# An antibody Fv against Alienimonas MoeB

The target was molybdopterin biosynthesis protein MoeB from Alienimonas, possibly a single domain of it.

Target sequence: MTPALVLLALVPMPAPPAADTPTPRGHTTAEPAQIAVWVNAGTATLVDVRETDEWEDGHLRAATLVPLSELGAKTNDPAWVADLKRRVPTDRPVYTHCKSGGRCVMAAEPLRELGYDVRPMKEGYVDLLAAGYERDEN

Starting Fv, numbered sequentially along each chain: VH: QVQLVQSGAEVKKPGSSVKVSCKTSGGTFDDYTINWVRQAPGQGPEWMGRVLTDDSYTNYAQKFQGRITITADKSTSTAYMELSSLTSEDTAIYYCARSYMRTPESSLDYWGQGTLVTVSS VL: QSVLTQPPSASGTPGQRVTISCSGSSSNIRLKYVNWYQHLPGTAPKLLMSSDFSRASGVPARFSGSKSGTSASLAISGLRSEDEADYYCASAEFFGFIVVFGGGTKLTVL

Folding the sequences together gives this model.
Amino acid sequence: MTPALVLLALVPMPAPPAADTPTPRGHTTAEPAQIAVWVNAGTATLVDVRETDEWEDGHLRAATLVPLSELGAKTNDPAWVADLKRRVPTDRPVYTHCKSGGRCVMAAEPLRELGYDVRPMKEGYVDLLAAGYERDEN
Amino acid sequence: QVQLVQSGAEVKKPGSSVKVSCKTSGGTFDDYTINWVRQAPGQGPEWMGRVLTDDSYTNYAQKFQGRITITADKSTSTAYMELSSLTSEDTAIYYCARSYMRTPESSLDYWGQGTLVTVSS
Amino acid sequence: QSVLTQPPSASGTPGQRVTISCSGSSSNIRLKYVNWYQHLPGTAPKLLMSSDFSRASGVPARFSGSKSGTSASLAISGLRSEDEADYYCASAEFFGFIVVFGGGTKLTVL
Repeated sequence: MTPALVLLALVPMPAPPAADTPTPRGHTTAEPAQIAVWVNAGTATLVDVRETDEWEDGHLRAATLVPLSELGAKTNDPAWVADLKRRVPTDRPVYTHCKSGGRCVMAAEPLRELGYDVRPMKEGYVDLLAAGYERDEN
Repeated sequence: QVQLVQSGAEVKKPGSSVKVSCKTSGGTFDDYTINWVRQAPGQGPEWMGRVLTDDSYTNYAQKFQGRITITADKSTSTAYMELSSLTSEDTAIYYCARSYMRTPESSLDYWGQGTLVTVSS
Repeated sequence: QSVLTQPPSASGTPGQRVTISCSGSSSNIRLKYVNWYQHLPGTAPKLLMSSDFSRASGVPARFSGSKSGTSASLAISGLRSEDEADYYCASAEFFGFIVVFGGGTKLTVL
């Protein structure tokens, strides 16, 4: 009997599928609980595309604010783009959320033009709180 | 059988405001944006702005920023456009038109019949 | 002064092929969809072509769209008297946040 070779098993980080399977309206079919796992593992980024006043009224702890109005206005500003890419890495999927699912789809085109893999969520801020996402206490 | 029906023609004095309604029927109101386009005599169409009907988010053409307010009422499937501080340059036919919210492709697939707004003293 | 440039008029005789040009920029036509509208005065405008090349529902196959670089064209083959109308191209800027129009082309069928 030859001695068994002991192989170190690499446990893969939980990660989003390489390709999204969106609904006809352009929303991801991934479940909010699964997206939370990927965001916590650092294999996806959660982006809130609501405006600053909505964010200040309450936002998800795991989210990064990228207001839709700035996506409409500032993508030709190299300093703004460089700052965005520091806060939102380009090497993993970006899940966008808003109030009710419309704006996060609208945000997809400017973000995709900047090189992001954008996966809009149909769930809004209140829905994500109800699904167990934590509000930022600040 | 999609239909957009606008309120009737208006005659306004300079400095006043106008509010035009656009009632939609056929199809799902929440799937579409409602856009406002005007055409003055002898000129091409001019996009004024739109409202996303799911959360009332708006964006306006720069020319009208500060004078225009576009709203949507889901309970009546009706959008409104209000233009303030009217001058004779605002005399035009005002149209509402819808586009599918899924992408920013902006094709206006159905239009209202138009509302003539005349601004004169 | 419209963002997109169209010739102010075009003409043809029944059965001919007519093209209507639309000139834009890399901010719109080159990177964004082009739509075409037909407008008979006294009526609502009608979507004719969408997404550069797609005919809207009920539009005859003799209407076609094309696009090259910063320019687009609408072609009408087999011209008919009912094609006499105003034709407008449209596109988008700022990732679809802003809709832009051409000044229009009055098509006369002789």

Nothing was tested at the bench, and all structures and binding outcomes here are computed predictions.

## CDR-H2 and other contact loops

In the first trial, predicted binding deteriorated sharply after heavy-chain Tyr57→Gln. The tyrosine had packed against target Leu68 and Arg103, whereas the variant could not be placed on the target with confidence. A flexible amide was probably a poor substitute for a broad ring against this leucine and arginine. The starting design remained the running best.

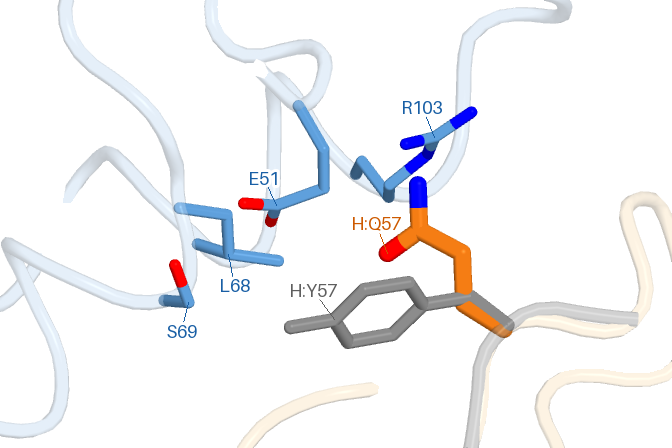
Heavy-chain Tyr57→Gln laid onto the earlier pose near target Glu51, Leu68 and Arg103, with the old side chain gray, the new one orange and the target blue. Dashes in these pictures mark polar contacts in a single prediction; the text follows the consensus of the predictions, so the two can differ.

The binder with heavy-chain Leu52→Phe and Asp54→Tyr was predicted to be a far weaker hit than the running best. Leu52 had rested on target Gly102, Arg103 and Met106, while Asp54 had hydrogen-bonded to target Ser100 and the backbone of Gly102. No reliable pose emerged. Crowding by either ring, or loss of the carboxylate, could have been responsible.

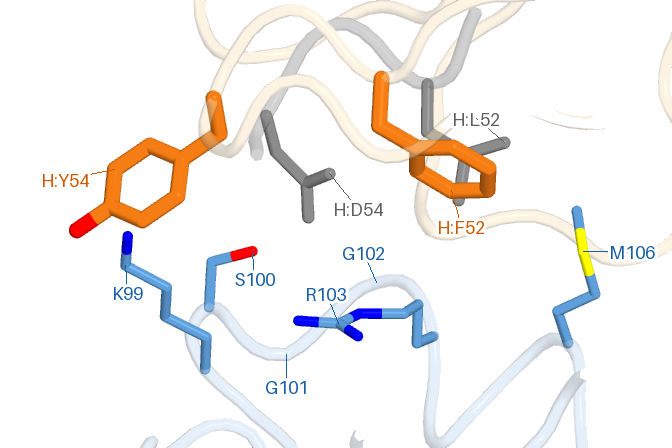
Heavy-chain Leu52→Phe and Asp54→Tyr beside target Lys99 through Arg103 and Met106.

With heavy-chain Asp54→Gln and Asp55→Tyr, binding was expected to fall far below that of the running best. Asp55 had packed on target Lys99 and formed a salt bridge with Arg103. The pair of replacements removed both acids from a positively charged patch, a plausible reason why the modelled complex became uncertain.

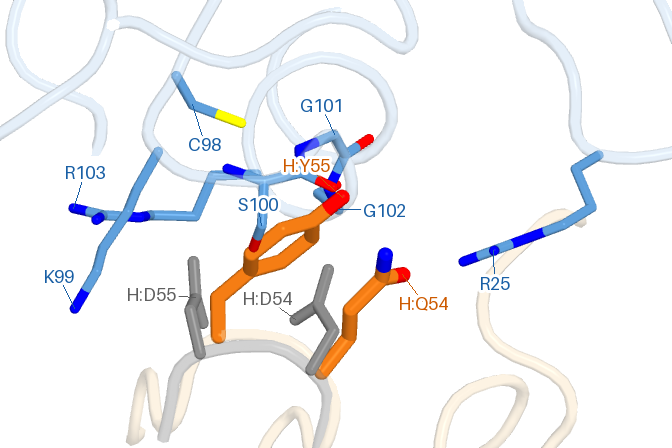
Heavy-chain Asp54→Gln and Asp55→Tyr laid onto the earlier pose beside target Cys98 through Arg103.

The binder bearing heavy-chain Leu52→Ser and Met101→Lys underperformed the running best by a wide predicted margin. Met101 had only grazed target Arg25, Gly102 and Val105, and the variant had no dependable pose. Serine offered less nonpolar surface than leucine, and lysine may have brought an unwelcome charge near Arg25, but the effects could not be separated.

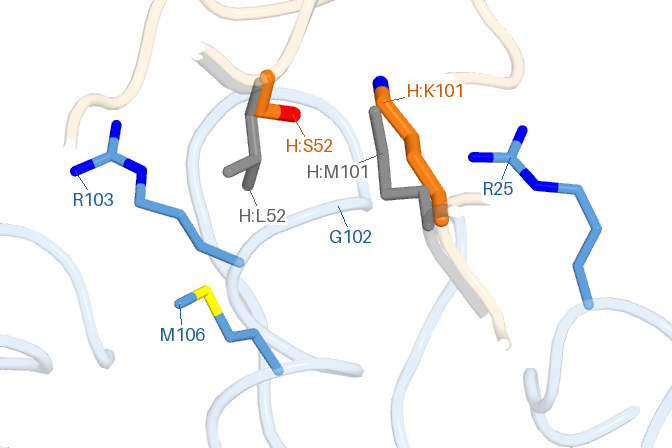
Heavy-chain Leu52→Ser and Met101→Lys laid onto the earlier pose near target Arg25, Gly102, Arg103 and Met106.

Against heavy-chain Asp55→Tyr alone, the running best was predicted to be much the better binder. Tyrosine could not reproduce the salt bridge to target Arg103, and no trustworthy placement was found. This replacement was therefore sufficient for a large loss, leaving the cost of the earlier Asp54→Gln unknown.

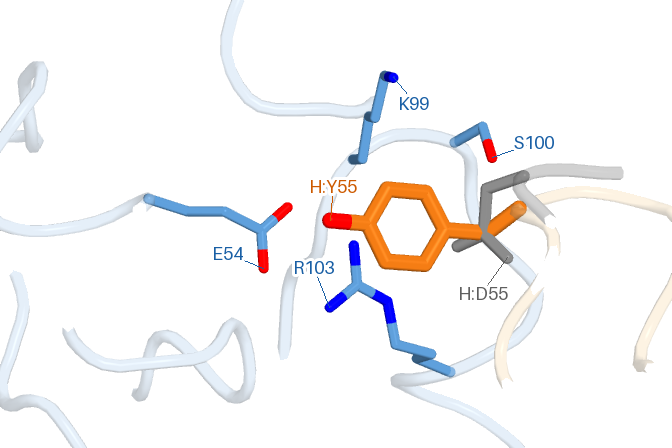
Heavy-chain Asp55→Tyr laid onto the earlier pose near target Lys99, Ser100 and Arg103.

Heavy-chain Asp54→Ala with light-chain Phe97→Met had a clear predicted consequence for complex formation: a loss. Phe97 had covered target Leu68, Gly72, Met106 and Pro110, a largely nonpolar patch suited to a ring. Methionine kept the hydrophobicity without the flat shape, and alanine could not make the side-chain hydrogen bonds of Asp54. The pose was unresolved, and either change may have contributed.

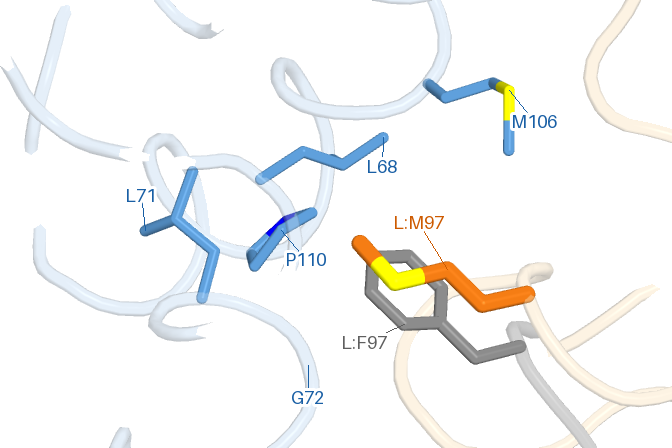
Light-chain Phe97→Met among target Leu68, Gly72, Met106 and Pro110.

Modelled binding after heavy-chain Leu52→Phe and Tyr57→Met deteriorated greatly. Both original residues had packed on target Arg103, and the variant yielded no credible arrangement. Adding a ring at one position evidently did not compensate for removing one at the other.

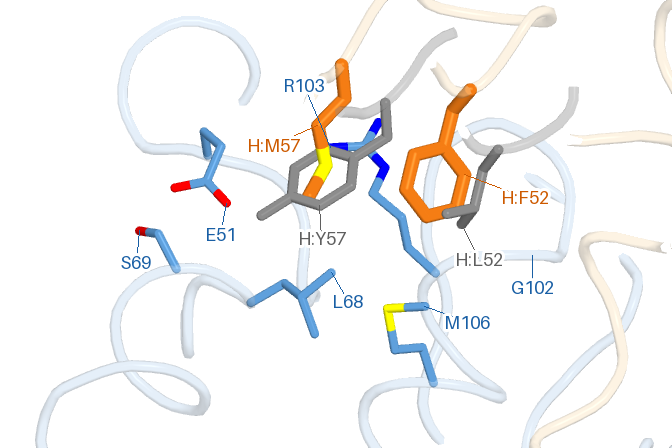
Heavy-chain Leu52→Phe and Tyr57→Met around target Leu68, Arg103 and Met106.

The binder with heavy-chain Asp31→Glu and Asp55→Trp came out as a much weaker predicted hit. Asp31 had formed a salt bridge with target Arg25, which glutamate could in principle retain, but the pose was too uncertain to tell. Given the tyrosine result, another bulky neutral residue at heavy-chain position 55 was the likelier cause. The starting design still stood.

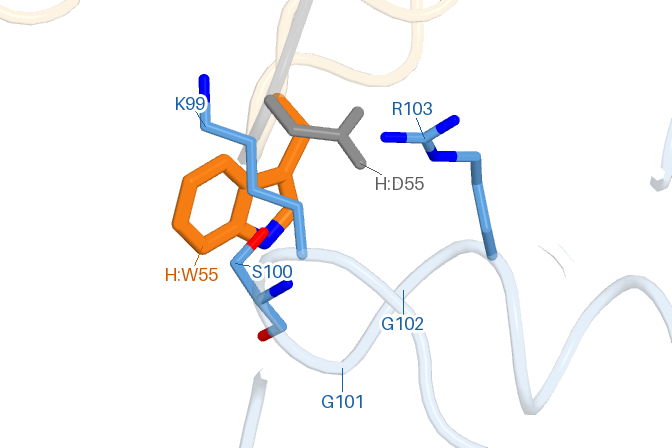
Heavy-chain Asp55→Trp laid onto the earlier pose beside target Lys99 through Arg103.

With heavy-chain Tyr57→Trp, binding was expected to increase relative to the running best. Tryptophan kept the packing on target Leu68 and Arg103, reached Met106 and added a hydrogen bond to Glu51. Its larger ring and NH donor apparently outweighed the packing lost elsewhere, between heavy-chain Arg102 and target Arg25 and between heavy-chain Pro104 and target Glu109. Trp57 was carried forward.

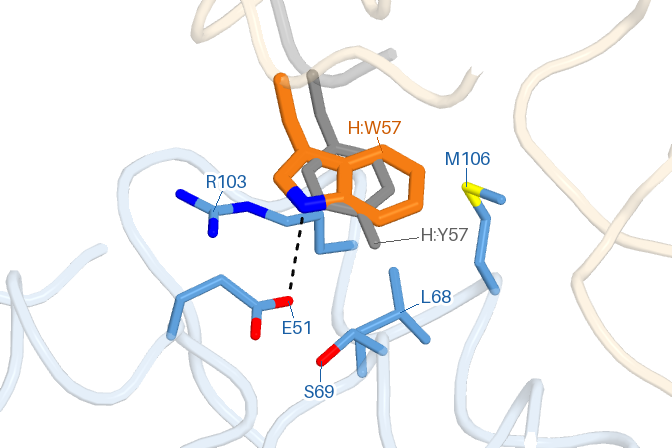
Heavy-chain Tyr57→Trp among target Glu51, Leu68, Arg103 and Met106.

## CDR-H3 and CDR-L3

The binder bearing heavy-chain Met101→Leu and light-chain Phe95→Arg outperformed the running best in the predictions. Arg95 kept the phenylalanine's packing on target Asn76 and added a hydrogen bond to it, a reasonable match for a polar residue. Leu101 only brushed target Arg25, Gly102 and Val105, where methionine had by then packed on Gly102. Heavy-chain Asp55 also gained packing on target Arg103. Both replacements were kept, with their separate contributions unknown.

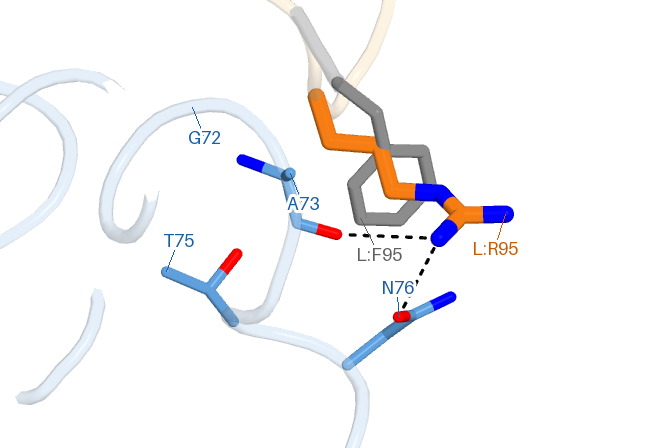
Light-chain Phe95→Arg beside target Gly72, Ala73, Thr75 and Asn76.

With heavy-chain Arg102→Leu and light-chain Phe94→Gly, the running best was roughly matched as a predicted binder. Arg102 had hydrogen-bonded to the backbone of target Pro24 and packed on Pro24, Arg25 and Gly26, while leucine packed on Arg25 and Val105. Gly94 gave up the contact with target Asn76. Either the lost interactions mattered little or the changes offset each other, and neither replacement was kept.

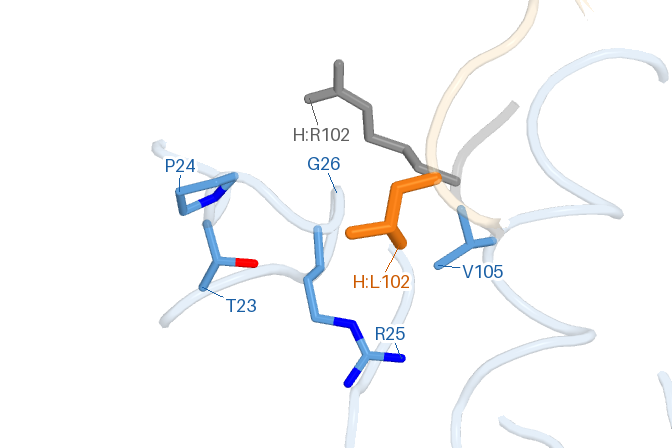
Heavy-chain Arg102→Leu near target Pro24, Arg25, Gly26 and Val105.

For heavy-chain Tyr100→Gly with light-chain Phe94→Pro, the predicted effect on complex formation was a gain. Heavy-chain position 100 had no persistent target contact before or after, and Pro94 exchanged packing on target Asn76 for a glancing touch on Thr75. Heavy-chain Leu101 gained packing on target Val105, while light-chain Phe97 lost it on target Leu71. These contacts did not readily explain the result, though glycine and proline may have reshaped the loops. This became the running best.

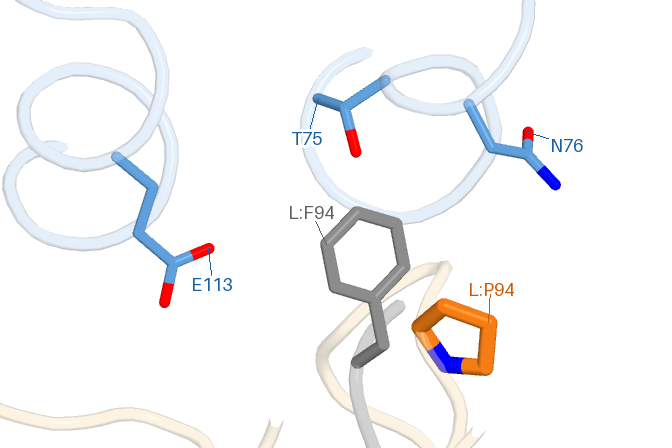
Light-chain Phe94→Pro near target Thr75, Asn76 and Glu113.

## CDR-H2 with the CDR3 loops and CDR-L1

Predicted binding after heavy-chain Trp57→Leu and Arg102→Gly deteriorated severely. Trp57 had been hydrogen-bonded to target Glu51 and packed on Glu51, Leu68, Arg103 and Met106, while Arg102 had engaged target Pro24 and Gly26. The variant had no convincing pose. Loss of the ring fitted the earlier pattern at position 57, although glycine could also have loosened CDR-H3.

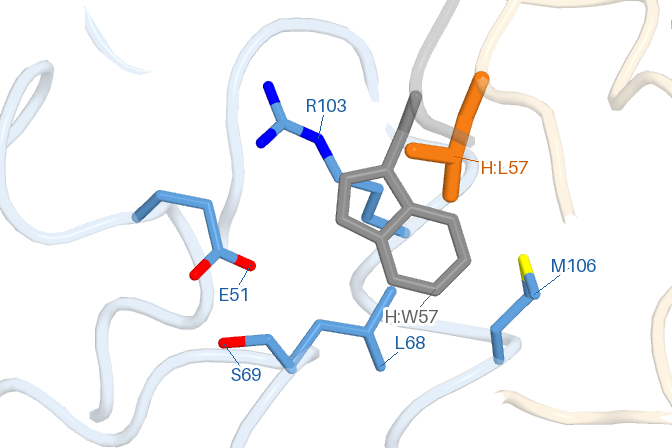
Heavy-chain Trp57→Leu among target Glu51, Leu68, Arg103 and Met106.

The binder with heavy-chain Trp57→Phe and Leu101→Tyr was a weaker predicted hit than the running best. Phenylalanine still packed on target Leu68 and Arg103 but lost Glu51 and Met106. Tyr101 retained target Gly102 and lost Val105, and heavy-chain Asp55 stopped packing on target Arg103. A plain ring at position 57 seemed able to support the pose without supplying all that tryptophan did. The pair was not adopted.

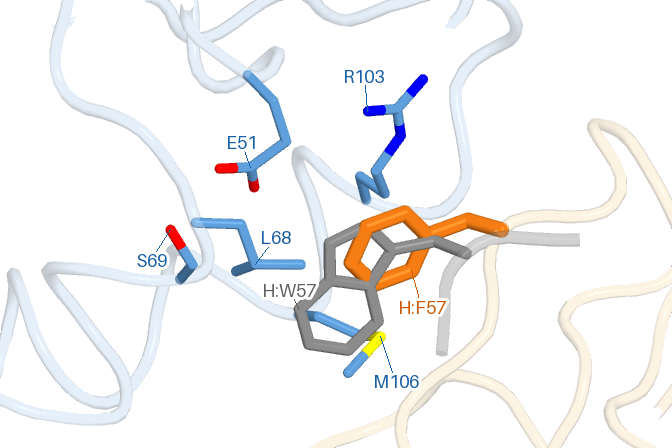
Heavy-chain Trp57→Phe among target Glu51, Leu68, Arg103 and Met106.

With heavy-chain Leu101→Phe and light-chain Gly96→His, binding was expected to rise above that of the running best. Phe101 extended the packing on target Gly102 and Val105 to Met106. His96 preserved glycine's backbone hydrogen bond with target Gly72, packed on Gly72, Thr75 and Pro110, and hydrogen-bonded to Thr75 and Glu113. A nonpolar ring plausibly suited the first site and a polar ring the second.

Elsewhere, heavy-chain Arg102 gained packing on target Val105. Heavy-chain Leu52 and Trp57 lost packing on target Gly102 and Met106 respectively, as did light-chain Arg95 on target Asn76. Both replacements were carried forward, and neither could take sole credit.

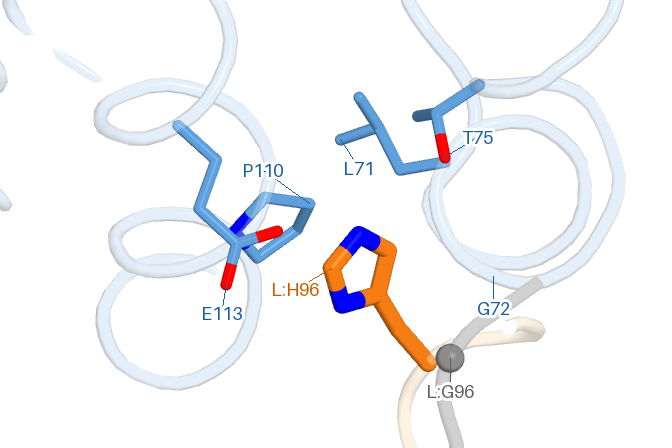
Light-chain Gly96→His among target Gly72, Thr75, Pro110 and Glu113.

The binder bearing heavy-chain Leu52→Gln and light-chain Lys32→Arg was predicted to underperform the running best badly. Arginine preserved the lysine's salt bridge, by now with target Glu113, but Gln52 only skimmed target Met106 where leucine had packed on Arg103 and Met106. The pose shifted: heavy-chain Trp57 regained target Met106, while heavy-chain Phe101 lost target Val105 and Met106, and heavy-chain Arg102 lost target Gly26. Weakened packing at position 52 seemed the likelier cause, and the pair was dropped.

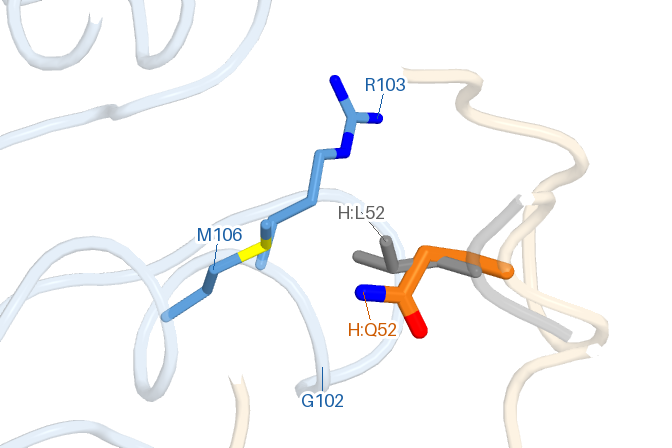
Heavy-chain Leu52→Gln beside target Gly102, Arg103 and Met106.

Against heavy-chain Asp55→Glu with Phe101→Tyr, the running best remained by far the better predicted binder. Glutamate kept the salt bridge to target Arg103 and hydrogen-bonded along the target backbone from Lys99 to Arg103. Heavy-chain Asp54, however, exchanged its hydrogen bond to target Ser100 for one involving backbone, and heavy-chain Asp31 lost packing on target Arg25. Tyr101 traded target Met106 for Arg25. The longer acid may have disturbed its neighbour, or the hydroxyl may have suited its site poorly, but the contacts did not account for so large a loss. Neither replacement was kept.

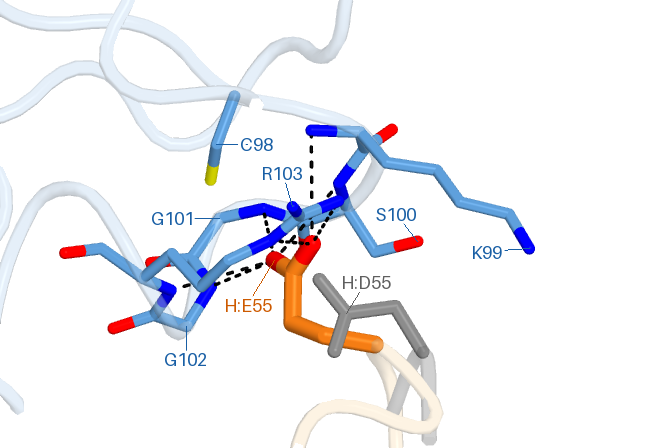
Heavy-chain Asp55→Glu beside target Cys98 through Arg103.

## What the target wants from a binder

The best design overall carried heavy-chain Tyr57→Trp, Tyr100→Gly and Met101→Phe, with light-chain Phe94→Pro, Phe95→Arg and Gly96→His. It was predicted to bind far better than the starting design, with a confidently modelled interface.

Final sequence: VH: QVQLVQSGAEVKKPGSSVKVSCKTSGGTFDDYTINWVRQAPGQGPEWMGRVLTDDSWTNYAQKFQGRITITADKSTSTAYMELSSLTSEDTAIYYCARSGFRTPESSLDYWGQGTLVTVSS VL: QSVLTQPPSASGTPGQRVTISCSGSSSNIRLKYVNWYQHLPGTAPKLLMSSDFSRASGVPARFSGSKSGTSASLAISGLRSEDEADYYCASAEPRHFIVVFGGGTKLTVL

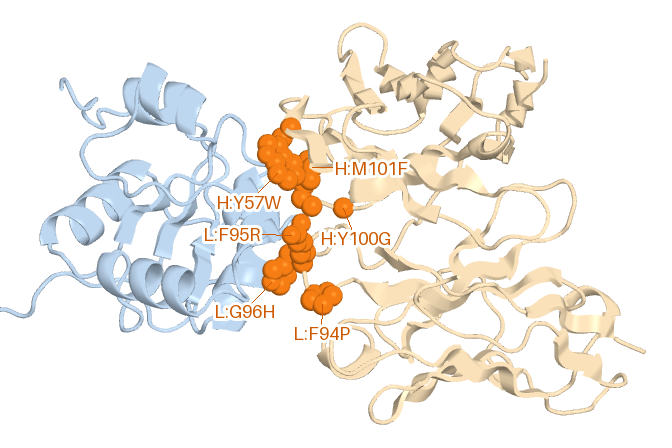
The whole final complex, with the target pale blue, the binder pale orange and the side chains that differ from the start shown as orange spheres.

The predictions favor building around target Arg103. On the heavy chain, that means tryptophan at 57 to cover target Leu68 and Arg103 and bond to Glu51, leucine at 52 against target Arg103 and Met106, and aspartates at 54 and 55 facing target Lys99 through Arg103. Only positions 55 and 57 were changed in isolation, so the remaining preferences are less certain.

Around that core, they favor phenylalanine at heavy-chain 101 and light-chain 97 over the nonpolar surface surrounding target Met106, and histidine at light-chain 96 for target Thr75 and Glu113. Salt bridges from heavy-chain Asp31 to target Arg25 and from light-chain Lys32 to target Glu113 complete the interface. Heavy-chain Gly100 and light-chain Pro94 and Arg95 came with predicted gains, though their roles are unclear. Heavy-chain Glu105 lies near the like-charged target Glu109 and was never varied.

The predictions argue against non-aromatic residues at heavy-chain 57 and bulky rings at heavy-chain 55. More tentatively, they disfavor polar or larger residues at heavy-chain 52, loss of heavy-chain Asp54, lengthening heavy-chain Asp55 to glutamate, and tyrosine or lysine at heavy-chain 101.